# Editing a nanobody against a CdiI immunity protein domain

A tyrosine on one of the target's helices is the landmark of this site, with several nanobody side chains gathered around it in the starting model. The target is a CdiI immunity protein domain-containing protein from Polyangiaceae. All structures and binding effects described here are computed predictions, not experimental measurements.

Target sequence: MVKTQLAAIRRLCADLGLPEGGPYTQDWAYELPEEFRSEAHFYRYVDAYQNAAYGDLERQVLVELTLDVVNDLMQRDGGTGEAAWSTLATVIRRHPGLHRDQVEYWASFDADLEDAFTLTPLVRELWNELYGA

Starting nanobody: EVQLVESGGGLVQAGGSLRLSCVASGIDIEDDIMAWYRQPPGNERDWVATIVGKKLTYADSVKGRFTVSRDNAKNTLYLQMNSLEPEDTATYYCWDLNDFIWGQGTLVTVSS

Computed backbone of the complex, before any changes:
Amino acid sequence: MVKTQLAAIRRLCADLGLPEGGPYTQDWAYELPEEFRSEAHFYRYVDAYQNAAYGDLERQVLVELTLDVVNDLMQRDGGTGEAAWSTLATVIRRHPGLHRDQVEYWASFDADLEDAFTLTPLVRELWNELYGA
Amino acid sequence: EVQLVESGGGLVQAGGSLRLSCVASGIDIEDDIMAWYRQPPGNERDWVATIVGKKLTYADSVKGRFTVSRDNAKNTLYLQMNSLEPEDTATYYCWDLNDFIWGQGTLVTVSS
């Protein structure tokens, strides 16, 4: 599992011109430099998600990356972050089974909101919509 | 059956204006998240603008010059492009996120 995820990350880095990280990289998406976490790059990653040549692992990596980027955007500019979140939520709704673990992680149900992600209240709403009923 | 069809592209001088249309058939675009992307010759496709509900977001390179609008009665998305620059030369694509479909594209060429 870890080896196949690394292969998906490498493929996306090659295709999108992103740095792969070094031997001490613990969280590739979180550790991407700021220049790759912009609003324009978010929409570039959403476009990449549509690529029919990508499989489940590439799509999972892209959702992890876009969750990190949208969380950043929400912290900086709520209007930009809100539009990006609506877009990302629609992407996740396309394949809810594929992204269930990612939505659960960001929902952070074991944490108080003060210790959770900026996105957590919105992710909890999405989780309830997709998996709670 | 289900398609998006862009039109309104063409040759225009720098400083000029064009309005692109994206007509949807087989689907209803009301309340869909929709976007414009463009692909310059020999380059990757770049994001231009997105409409989410009543919210409009634009790439920095087009802010103040381009405007997105939607006419639900005509099932059409528009891109008004003003103050065109040679760097705006590209094939412009309409995209419907909710239905995961792209148009065929319309070419805009901006001459100096």

Numbering runs sequentially along each chain and follows no antibody scheme. Each candidate is made from, and compared with, the parent sequence, meaning the best design up to that point. Edited residues always belong to the nanobody.

## 1. F100L

F100L replaces a CDR3 phenylalanine that rests against target Tyr49, Gln50 and Arg94. The result is a large predicted loss, and the candidate cannot be placed reliably on the target. Leucine is still hydrophobic, but may be a poor substitute for a flat ring among these long side chains.

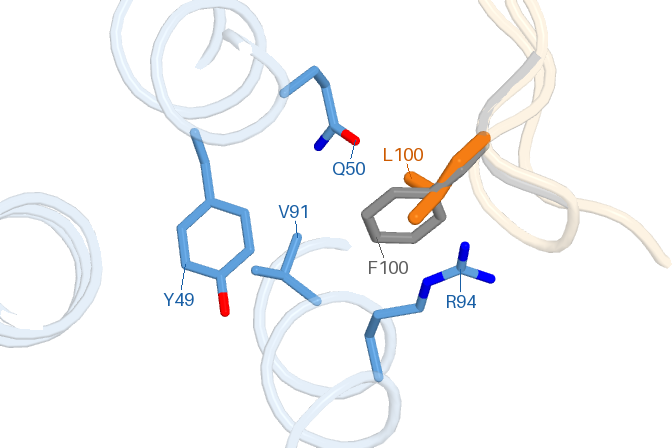
F100L overlaid on the parent's pose near target Tyr49, Gln50, Val91 and Arg94, with the old side chain gray, the new one orange and target residues blue. The close-ups each come from a single predicted structure, whose polar contacts are dashed; the description keeps to bonds found in a majority of the models.

## 2. F100T

F100T puts a small, polar threonine where the same ring meets target Tyr49, Gln50 and Arg94. A large predicted loss follows, with no dependable binding geometry. Threonine probably covers too little of this surface to replace the ring.

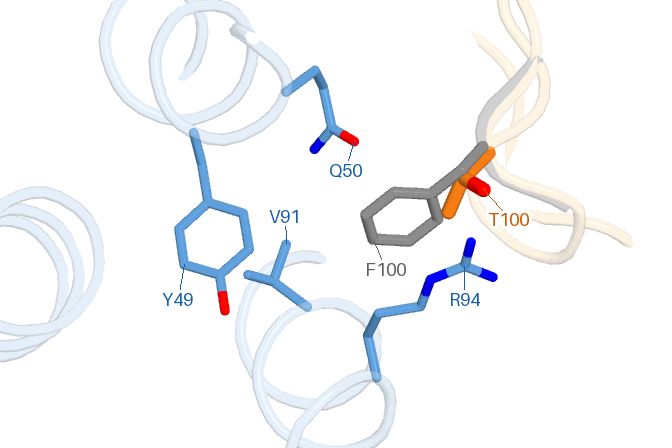
F100T overlaid on the parent's pose beside target Tyr49, Gln50, Val91 and Arg94.

## 3. T50S and F100L

T50S removes a methyl group from CDR2 Thr50, which lies against target Tyr43, while F100L replaces the ring beside target Tyr49, Gln50 and Arg94. The pair gives a large predicted loss and an uncertain placement. Because F100L does this alone, little can be concluded about Ser50.

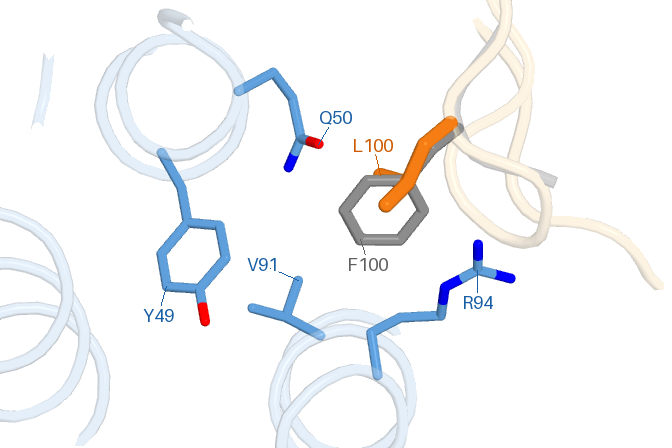
F100L with target Tyr49, Gln50, Val91 and Arg94.

## 4. I33F

In CDR1, I33F enlarges an isoleucine that touches target Ser86. This brings a large predicted loss. No convincing complex emerges, perhaps because a rigid ring fits badly where the compact isoleucine meets the helix.

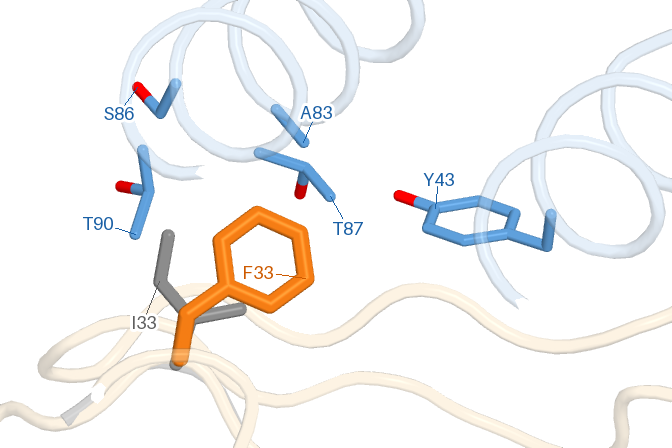
I33F overlaid on the parent's pose near target Tyr43, Ala83, Ser86, Thr87 and Thr90.

## 5. F100V

F100V offers a short, branched hydrocarbon in place of the ring contacting target Tyr49, Gln50 and Arg94. The candidate shows a large predicted loss, and its position on the target is unresolved. Hydrophobicity alone seems insufficient to reproduce the phenylalanine's fit.

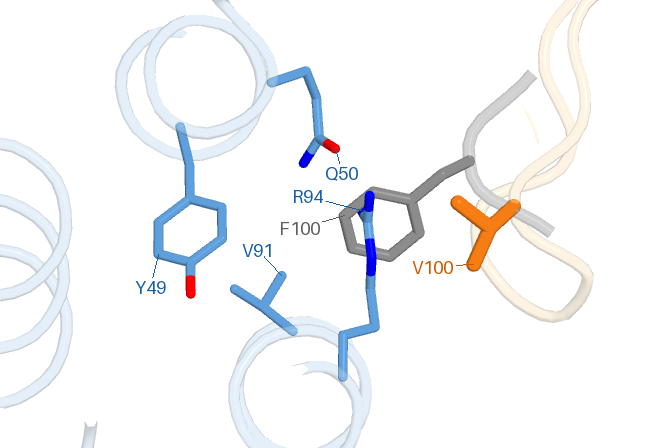
F100V beside target Tyr49, Gln50, Val91 and Arg94.

## 6. T57L and F100A

T57L lengthens a CDR2 threonine that only grazes target Glu39, Tyr43 and Ala83. F100A cuts the side chain beside target Tyr49, Gln50 and Arg94 down to a methyl group. Predicted binding is essentially unchanged, and the parent sequence is kept.

Leu57 now lies against target Tyr43 and Ala83, Ala100 just brushes target Gln50 and Arg94, and nanobody Ile33 reaches target Thr87. The new packing may offset the missing ring, or alanine may be easier to accommodate than the branched replacements. Neither edit is isolated, but together they show that the ring is not indispensable in the model.

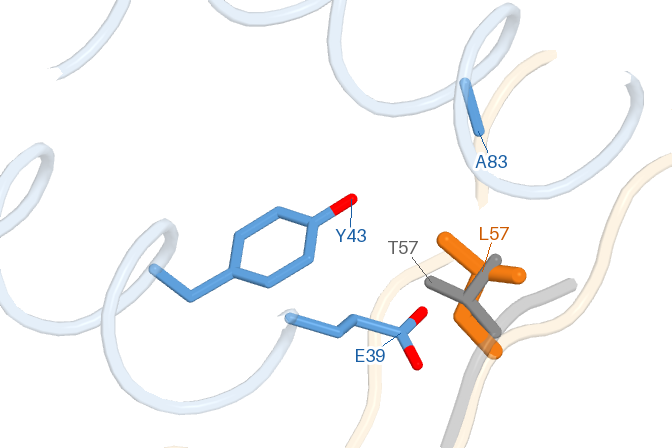
T57L with target Glu39, Tyr43 and Ala83.

## 7. N98D

N98D gives a negative charge to a CDR3 asparagine in faint contact with target Thr90 and Arg94. The outcome is a predicted loss, without a trustworthy pose. A nearby arginine might seem to invite an acid, but the asparagine's neutral amide may suit this spot better.

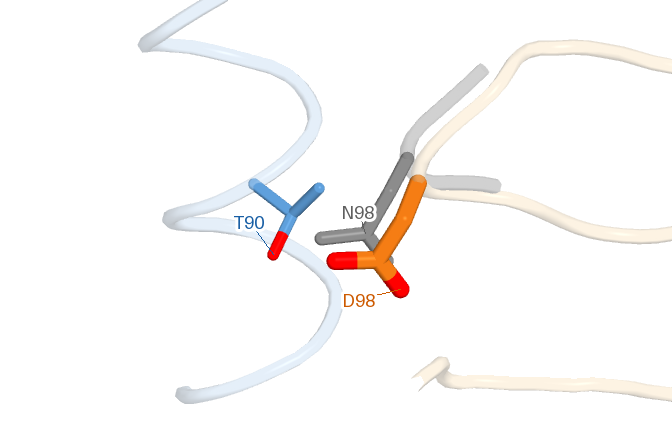
N98D next to target Thr90.

## 8. T57S

T57S trims the methyl group from the threonine that skims target Glu39, Tyr43 and Ala83. It yields a predicted gain, and this candidate becomes the parent sequence.

Ser57 forms a hydrogen bond with target Glu39. Elsewhere, nanobody Ile33 gains contact with target Thr87, and nanobody Lys55 with target Ala83. Without the branch, the hydroxyl is probably freer to turn toward the carboxylate. Leucine also fits here in candidate 6, so the benefit more likely comes from this bond than from small size as such.

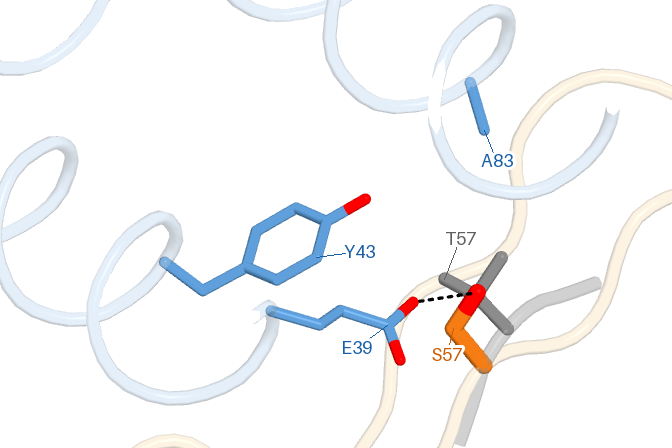
T57S with target Glu39, Tyr43 and Ala83.

## 9. L97Q

L97Q introduces an amide at CDR3 Leu97, which in the parent sequence leans on target Thr87 and Thr90. The model returns a large predicted loss and no settled arrangement of the chains. Those threonines and nearby target Val91 offer methyl groups, which would poorly repay an amide for giving up its water.

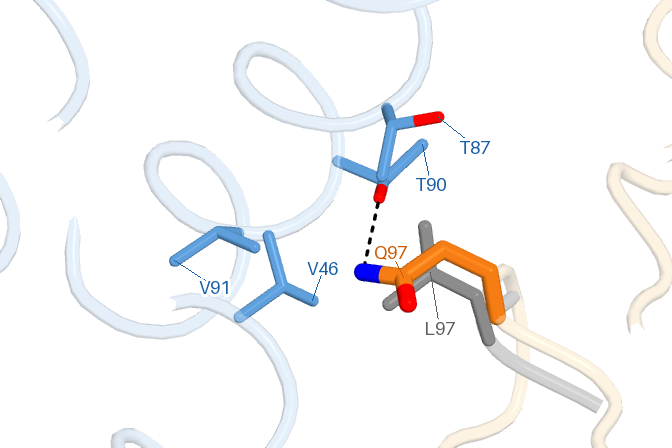
L97Q among target Val46, Thr87, Thr90 and Val91.

## 10. N98L

N98L makes a hydrophobic residue of the asparagine that lightly touches target Thr90. A predicted loss results, even though the backbone of Leu98 hydrogen-bonds to target Arg94. The contacts do not explain this. With aspartate also disfavored, asparagine may help shape the loop.

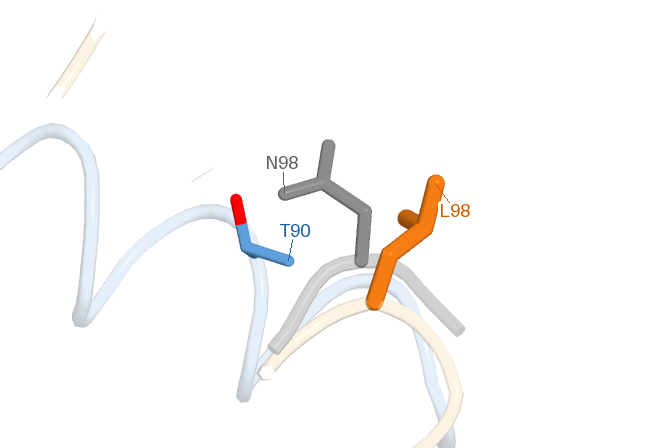
N98L next to target Thr90.

## 11. I33R

I33R places a long, positively charged side chain where isoleucine contacts target Ser86 and Thr87. There is a large predicted loss, and the binding mode becomes uncertain. Repulsion from nearby target Arg93 could contribute, although the loss with neutral phenylalanine suggests that excess size is the shared problem.

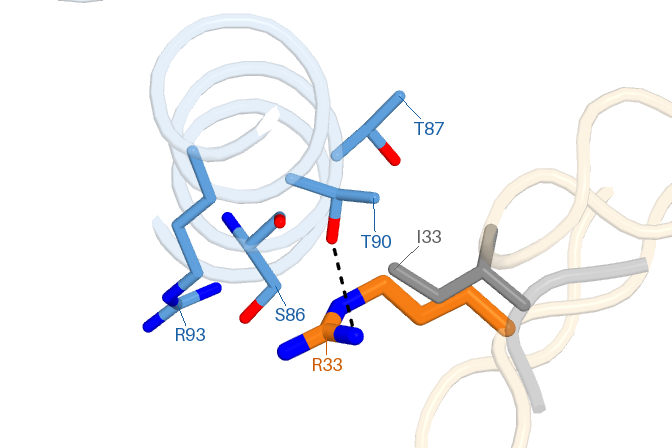
I33R near target Ser86, Thr87, Thr90 and Arg93.

## 12. L97H

L97H substitutes a polar ring for the leucine against target Thr87 and Thr90. This amounts to a large predicted loss. His97 keeps only the Thr87 contact, and nanobody Ile33 loses its own contact with that residue. As with glutamine, polarity probably suits this patch poorly, and the ring may also disturb neighboring packing.

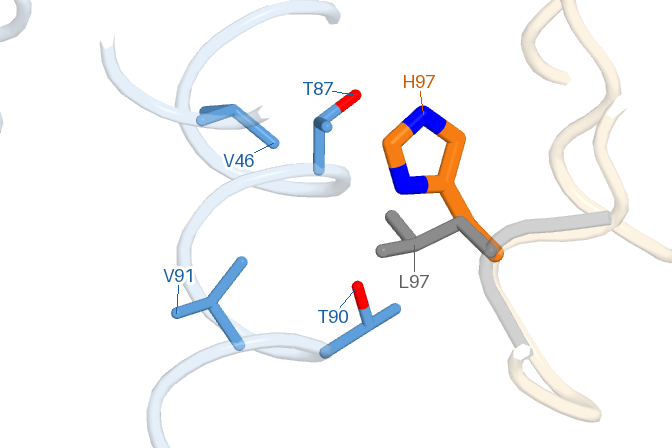
L97H among target Val46, Thr87, Thr90 and Val91.

## 13. D32H and K54E

D32H removes a negative charge from CDR1, and K54E reverses a positive charge in CDR2. Neither original residue consistently touches the target. Together the edits produce a large predicted gain, and both pass into the parent sequence.

The new side chains also lack lasting target contacts. However, nanobody Trp95 now meets target Asp47, while nanobody Asn98 settles against target Thr90 and bonds through its backbone to target Arg94. An indirect effect on loop shape or charge distribution is plausible, but the mechanism is unclear and neither edit can be credited alone.

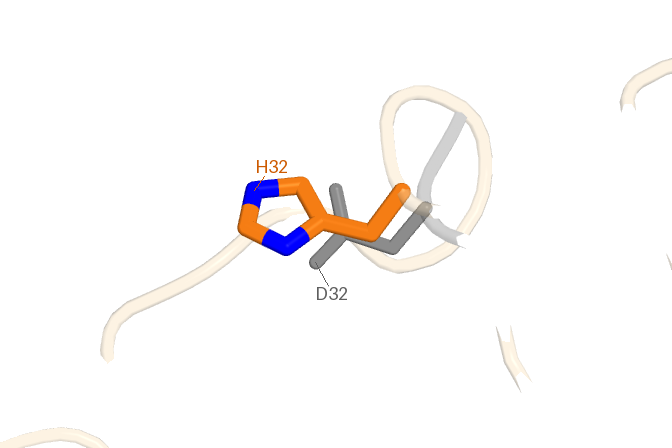
D32H, with no target residue close enough to be drawn.

## 14. L97I

L97I shifts the branch point of the leucine contacting target Thr87 and Thr90. A predicted gain makes this the new parent sequence. Ile97 retains only the Thr87 contact, as histidine did, so the contacts do not account for the improvement. Isoleucine preserves the nonpolar character and may fit the helix or support the loop better.

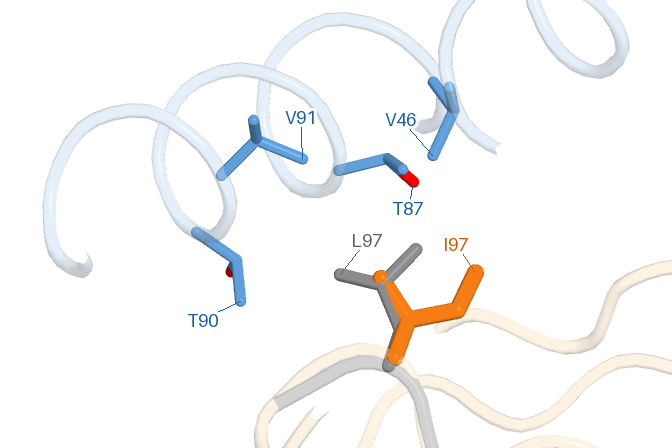
L97I among target Val46, Thr87, Thr90 and Val91.

## 15. I33Q and I97N

I33Q and I97N put amides in place of isoleucines, the first touching target Ser86 and Thr87 and the second target Thr87. The combination causes a large predicted loss, with no credible docking. Their shares cannot be separated, though the result agrees with earlier losses from polar residues at each position.

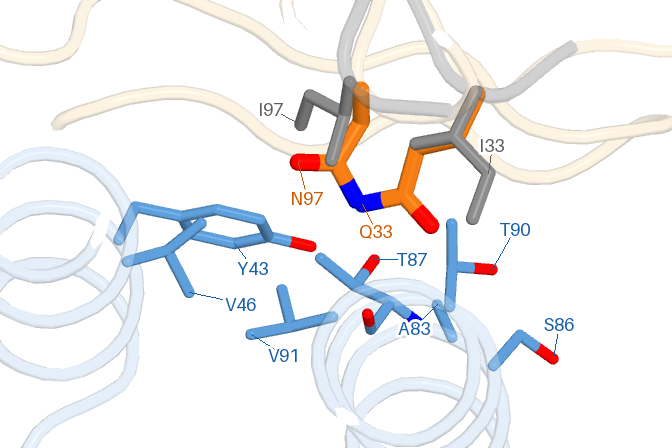
I33Q and I97N overlaid on the parent's pose near target Tyr43, Val46, Ala83, Ser86, Thr87, Thr90 and Val91.

## What the target favors

The best design is candidate 14, which carries D32H, K54E, T57S and L97I. It shows a large predicted gain over the starting nanobody, and its interface is modelled with confidence.

Final nanobody: EVQLVESGGGLVQAGGSLRLSCVASGIDIEDHIMAWYRQPPGNERDWVATIVGEKLSYADSVKGRFTVSRDNAKNTLYLQMNSLEPEDTATYYCWDINDFIWGQGTLVTVSS

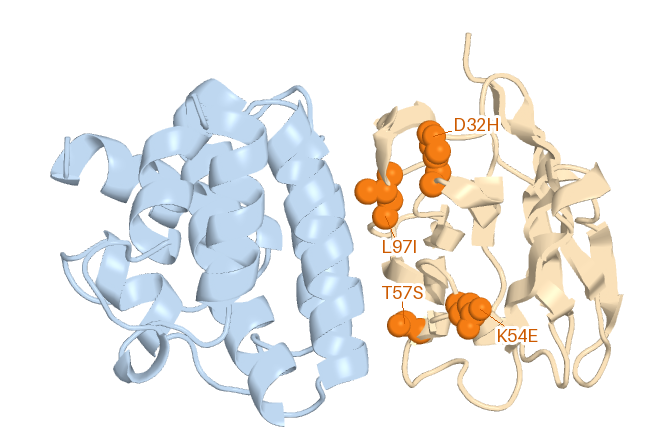
The final complex, with the target pale blue, the nanobody pale orange and side chains that differ from the start as orange spheres.

Much of the modelled interface rests on residues that are never edited. Nanobody Tyr37 and Trp47 join Thr50 around target Tyr43, and nanobody Trp95 and Trp102 meet target Asp47 and Gln50. Salt bridges link nanobody Glu44 to target Arg44 and nanobody Arg45 to target Asp47.

Among the edited nanobody positions, the predictions favor compact hydrophobic side chains at 33 and 97, ideally isoleucine, facing target Thr87. They favor serine at 57 to bond with target Glu39, asparagine at 98 beside target Thr90, and phenylalanine at 100 against target Tyr49, Gln50, Val91 and Arg94. His32 and Glu54 are supported only as a pair.

The predictions argue against bulky or charged residues at 33, polar residues at 97, and aspartate or leucine at 98. At 100, leucine, valine and threonine are disfavored, while alanine is seen to be tolerated only alongside Leu57.